User: Which surface does this nanobody cover on its target, the LytTr DNA-binding region from Cyanophyceae?

Target: MAHWIKINYERNEYLVDLDRLSAFACAPNGRITFWLPDSGTPIIINQQSNPDGYYKVLKYIQNLSDYSLTTSWFRIIYDRSEYIVNLNTVSSFCCSLGRLKFWLPDSSIPIILNKNSDPDNYQKLLDYIECQSGHTLSC

Starting nanobody: EVQLVESGGGVVQPGGSLRLSCVASRISSRSIFMAWYRQTPGNQRDWLATIAYEGNGVYADSVKGRFTVSRDNAKNTVYLQMNSLRPEDTALYYCRDFFGTYWGQGTLVTVSS

Expert: It covers a helix running through target Tyr54, Leu58 and Gln62, strands bearing Cys26, Arg75 and Glu82, and the loop at Pro28. Numbering is sequential along each chain, with no antibody scheme. All structures and effects on binding here are computed rather than measured.

User: What happens in the first step, Tyr53Lys/Asp97Tyr?

Expert: Binder Tyr53 rests on target Pro28, with a hydrogen bond between their backbones, and Asp97 forms a salt bridge with target Arg75. The variant is expected to be a weaker binder. Lys53 keeps the packing but loses the bond, and Tyr97 finds no steady partner. Either loss could matter, and the starting design remains the parent sequence.

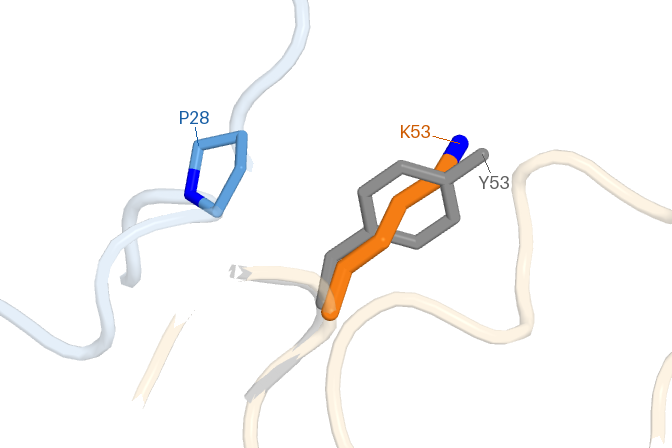
Tyr53Lys beside target Pro28, with the old side chain gray, the new one orange and the target blue. Only one of the repeated predictions is pictured each time, with dashes for its possible hydrogen bonds; the text goes by what most predictions agree on, which may be fewer bonds.

User: And Arg30Leu/Phe33Tyr?

Expert: In CDR1, Arg30 grazes target Ile77, while Phe33 lies against target Cys26, Gly30 and Leu58. This design is expected to be a stronger binder and becomes the parent sequence. Leu30 makes no lasting contact, but Tyr33 sits on target Cys26 and Ala27 and hydrogen-bonds to the latter's backbone. Its added hydroxyl plausibly anchors the ring, though neither substitution is tested alone.

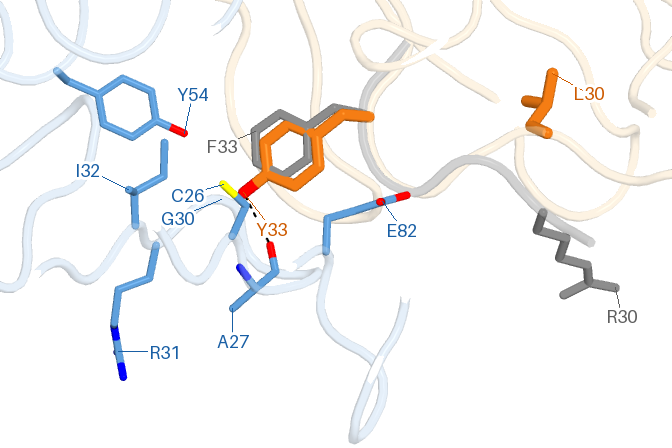
Arg30Leu/Phe33Tyr with target Cys26, Ala27 and Gly30.

User: What about Gly55Ala/Tyr59Ile?

Expert: In CDR2, Gly55 has no steady contact and Tyr59 only brushes target Tyr55. A stronger binder is expected, so both substitutions carry forward. Ala55 skims target Asn29 and Gly30, and Ile59 stays peripheral. Elsewhere, binder Trp47 and Thr50 meet target Leu58, and binder Asp61 gains a backbone hydrogen bond to target Tyr55. The substituted residues' own contacts explain little, so the benefit may be indirect.

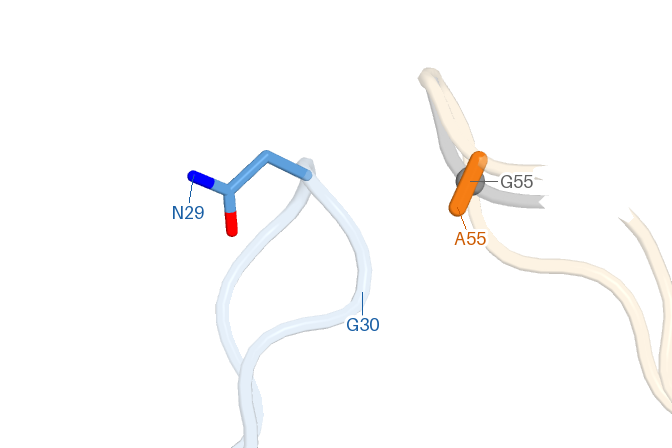
Gly55Ala beside target Asn29 and Gly30.

User: How does Tyr33Phe/Thr50Asp fare?

Expert: Tyr33 bonds to the backbone of target Ala27, and Thr50 touches target Leu58. The result is expected to be a much weaker binder. Phe33 lacks that bond, and although Asp50 bonds to target Tyr54, binder Trp47 and Val58 leave target Leu58. Both the missing hydroxyl and a charge beside a hydrophobic patch may contribute.

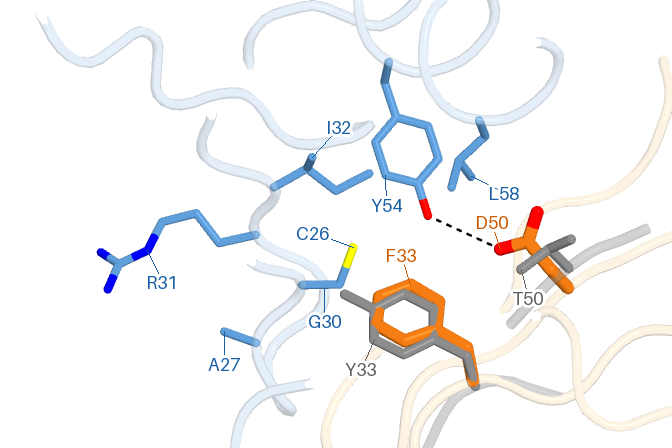
Tyr33Phe/Thr50Asp with target Cys26, Ala27, Tyr54 and Leu58.

User: What comes of Tyr33Arg/Gly57Ile/Phe98Trp/Phe99Ile?

Expert: Tyr33 holds target Cys26 and Ala27, while Gly57 has no steady partner. In CDR3, Phe98 covers target Leu58, Ile61 and Gln62, and Phe99 nestles among target Cys26, Ile61, Arg75, Glu82 and Ile84. A far weaker binder is expected. The nanobody shifts: Arg33 pairs with target Glu82, Ile57 makes a backbone bond to target Gln47, Trp98 moves to target Arg75 and Glu82, and Ile99 to target Ile77. These contacts probably cannot replace the phenylalanines' hydrophobic fit.

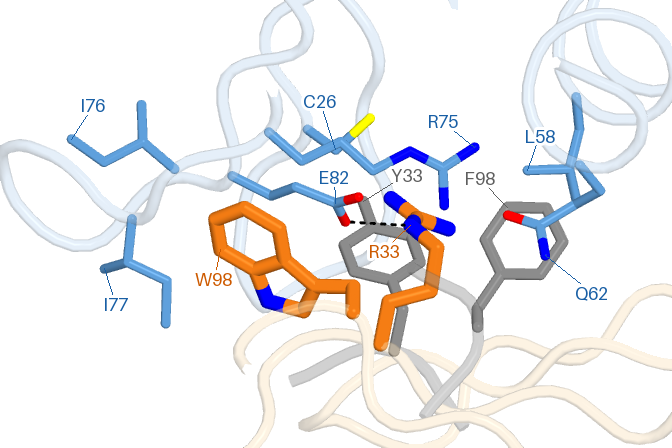
Tyr33Arg/Phe98Trp with target Cys26, Leu58, Arg75 and Glu82.

User: And Ile32Leu/Ala52Pro/Tyr53Arg/Gly100Tyr?

Expert: Ile32 touches target Pro28 and Glu82, Ala52 grazes the Pro28 loop, Tyr53 bonds to it, and Gly100 brushes target Arg75. This combination is expected to be a stronger binder and is the new parent sequence. Leu32 adds target Ile77 and Ser81, Pro52 rests on target Gly30, and Arg53 scarcely reaches the loop. Tyr100 lies against target Arg75 and Glu82, hydrogen-bonding to Glu82 and the Arg75 backbone. Filling that space with a polar aromatic probably helps, but the credit cannot be divided.

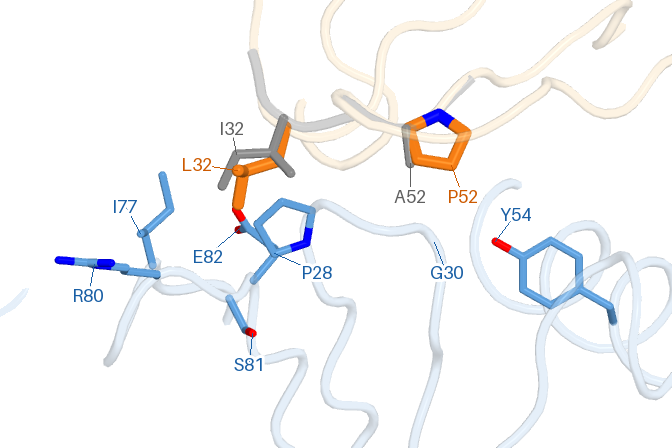
Ile32Leu/Ala52Pro with target Pro28, Gly30, Ile77 and Ser81.

User: What does Tyr33Arg/Glu54Asp do?

Expert: Tyr33 sits on target Cys26 and Ala27, and Glu54 contacts target Pro28 through packing and a backbone bond. The variant is expected to be a much weaker binder. Asp54 preserves those contacts, but Arg33 turns to target Glu82 and Gln62, close to the target's positive Arg75, and both CDR3 phenylalanines lose packing. Arginine seems the likelier cause, despite its salt bridge.

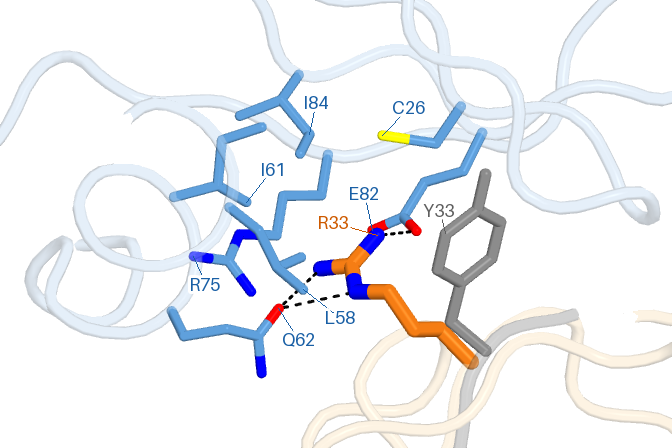
Tyr33Arg with target Cys26, Gln62, Arg75 and Glu82.

User: How about Tyr33Ala/Arg53Trp/Phe98Ile/Tyr100Trp?

Expert: Arg53 is marginal, whereas Tyr33 engages target Ala27, Phe98 the target helix, and Tyr100 target Arg75 and Glu82. This is expected to be a far weaker binder. It cannot be placed reliably on the target, so its contacts are unknown. Changing three interface aromatics together may remove too much support.

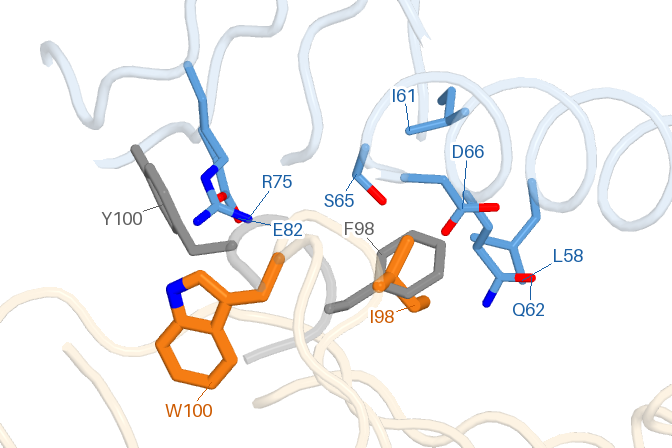
Phe98Ile/Tyr100Trp with target Leu58, Gln62, Arg75 and Glu82.

User: And Pro52Arg/Val58Leu/Tyr100Leu/Thr101Ser?

Expert: Pro52 meets target Gly30, and Val58 fits among target Gln47, Tyr54, Tyr55 and Leu58. Tyr100 bonds to target Arg75 and Glu82, and Thr101 to target Asp66. Again a much weaker binder is expected, with no dependable model of the complex. Crowding by Arg52 or loss of the tyrosine's bonds are only possible explanations.

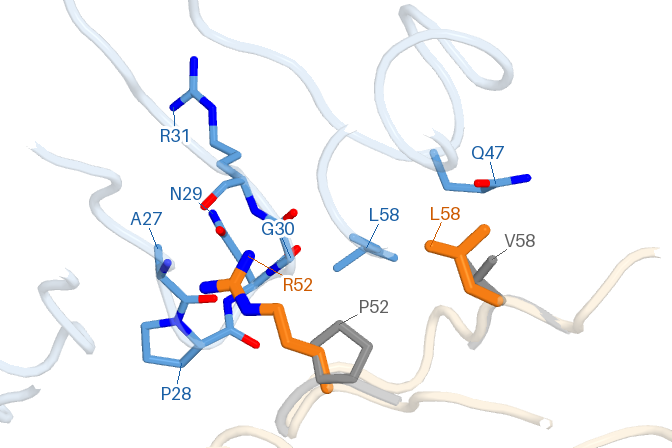
Pro52Arg/Val58Leu laid onto the parent's pose, with target Pro28, Gly30, Gln47 and Leu58.

User: What happens with Val58Leu/Phe98Thr?

Expert: Binder Val58 and Phe98 both press on target Leu58, and Phe98 also reaches target Ile61 and Gln62. The design is expected to be a weaker binder. Neither replacement touches target Leu58, and Thr98 retains only Gln62. A small polar residue probably covers this hydrophobic helix face poorly, though the new leucine may share responsibility.

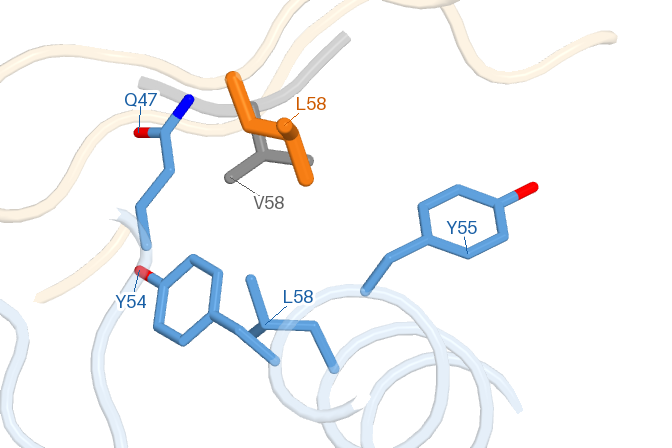
Val58Leu with target Gln47, Tyr54, Tyr55 and Leu58.

User: What about Leu32Tyr/Thr101Asp?

Expert: Leu32 contacts target Pro28, Ile77, Ser81 and Glu82, while Thr101 hydrogen-bonds to target Asp66. A weaker binder is expected. Tyr32 gains a backbone bond to target Glu82 but loses Ile77, and Asp101 trades target Asp66 for a salt bridge with Arg75. Repulsion between the aspartates may displace CDR3, whose phenylalanines each lose some contact with the helix.

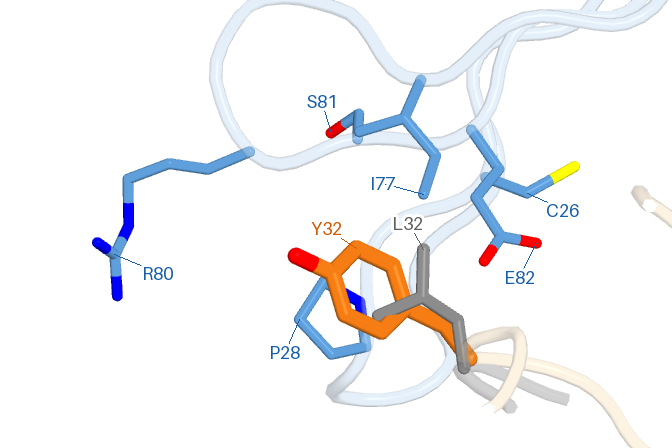
Leu32Tyr with target Pro28, Ile77, Ser81 and Glu82.

User: How does the step to Tyr33Phe/Phe99Leu go?

Expert: Tyr33 bonds to target Ala27, and Phe99 sits among target Cys26, Ile61, Glu82 and Ile84. This one is expected to be a much weaker binder. Phe33 loses the bond, Leu99 moves toward target Ile76 and Ile77, and binder Tyr100 loses its hydrogen bonds. The ring at position 99 may position its neighbor, but the missing hydroxyl could matter too.

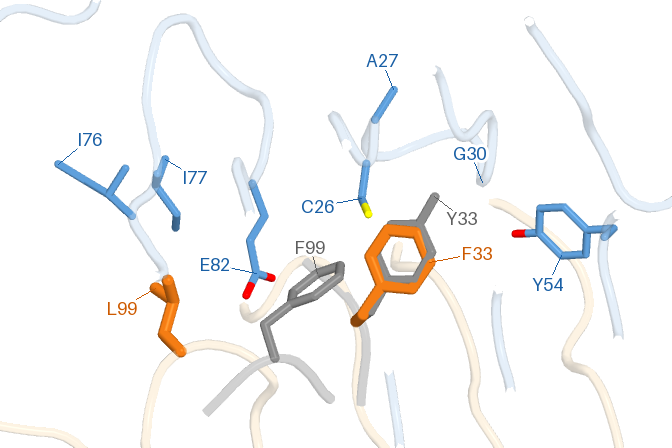
Tyr33Phe/Phe99Leu with target Cys26, Ala27, Ile76 and Ile77, the old binder laid onto the new pose.

User: And Leu32Ile/Phe99Ile?

Expert: Leu32 reaches target Ile77, and Phe99 target Cys26, Ile61 and Ile84. The variant is expected to be a weaker binder. Those contacts disappear: Ile32 gains a backbone bond to target Glu82, and Ile99 lies on target Arg75, Ile76 and Glu82. Binder Tyr100 again loses its bonds, now with Tyr33 intact, suggesting that aliphatic side chains cannot stand in for Phe99.

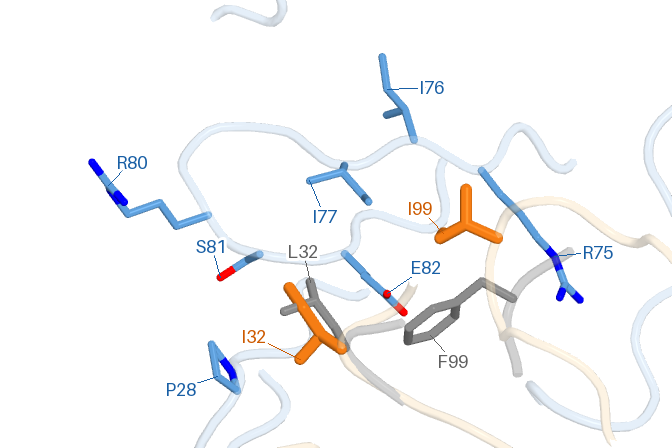
Leu32Ile/Phe99Ile with target Pro28, Arg75, Ile77 and Glu82, the old binder laid onto the new pose.

User: What comes of Thr50Ser/Ile59Val/Phe99Ile/Tyr100Val?

Expert: Thr50 and Ile59 only skim the target helix, while Phe99 fills its hydrophobic site and Tyr100 bonds to target Arg75 and Glu82. A far weaker binder is expected. Ser50 meets target Leu58 and Gln62, Val59 stays marginal, and Ile99 slides toward target Ile77. Val100 makes no steady contact, and binder Thr101 releases target Asp66. The disruption of CDR3 probably outweighs the gains.

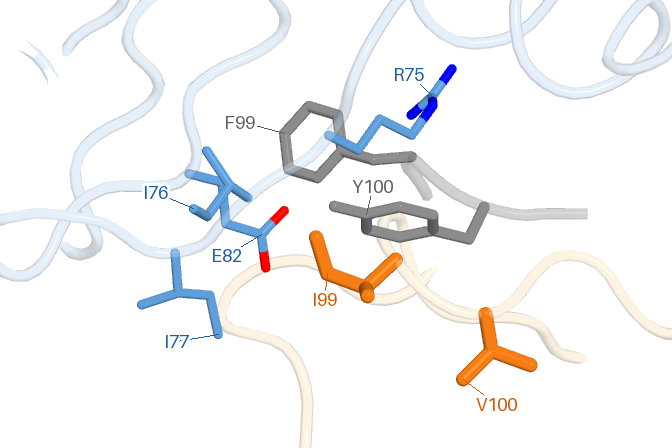
Phe99Ile/Tyr100Val with target Arg75, Ile76, Ile77 and Glu82, the old binder laid onto the new pose.

User: What does Ala55Gln/Tyr100Trp do?

Expert: Ala55 brushes the target's Pro28 loop, and Tyr100 both packs against and bonds to target Arg75 and Glu82. This design is expected to be a weaker binder. Gln55 remains peripheral, while Trp100 keeps only the packing on target Arg75. The larger ring apparently cannot reproduce tyrosine's hydrogen bonding.

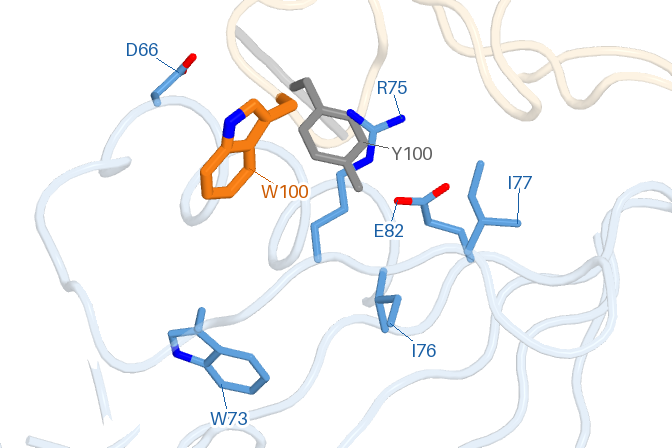
Tyr100Trp with target Asp66, Arg75 and Glu82.

User: Which design comes out best?

Expert: It is the parent sequence from the sixth step, carrying Arg30Leu/Ile32Leu/Phe33Tyr/Ala52Pro/Tyr53Arg/Gly55Ala/Tyr59Ile/Gly100Tyr. It is expected to be a much stronger binder than the start, and its interface is predicted with confidence.

Its sequence: EVQLVESGGGVVQPGGSLRLSCVASRISSLSLYMAWYRQTPGNQRDWLATIPREANGVIADSVKGRFTVSRDNAKNTVYLQMNSLRPEDTALYYCRDFFYTYWGQGTLVTVSS

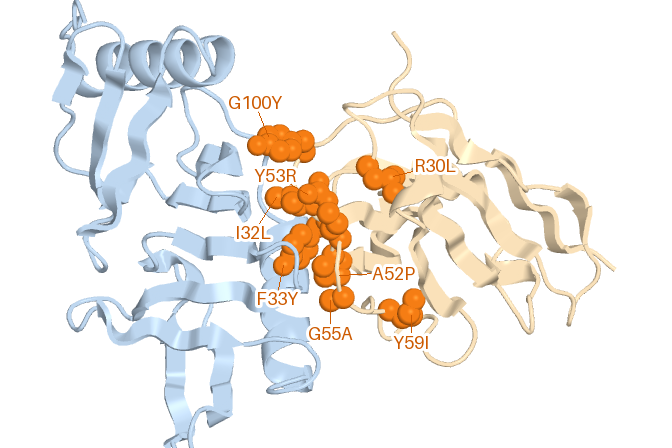
The whole final complex, with the target pale blue, the binder pale orange and side chains that differ from the start as orange spheres.

User: So what does this target want from a binder?

Expert: The predictions favor an aromatic core: Tyr33 bonding to the target's Ala27 backbone, Phe98 on target Leu58 and Ile61, Phe99 against target Cys26 and Ile84, and Tyr100 bonding to target Arg75 and Glu82. Around it, they favor Leu32 reaching target Ile77, compact Pro52 by the loop, hydrophobic Trp47 and Val58 on the helix, and neutral, hydrogen-bonding Thr101 beside target Asp66.

They disfavor arginine or phenylalanine at binder position 33, smaller nonaromatic residues at 98 to 100, tryptophan at 98 or 100, and aspartate at 50 or 101, even where a new salt bridge forms. Because every step combines substitutions, these preferences for single positions remain inferences.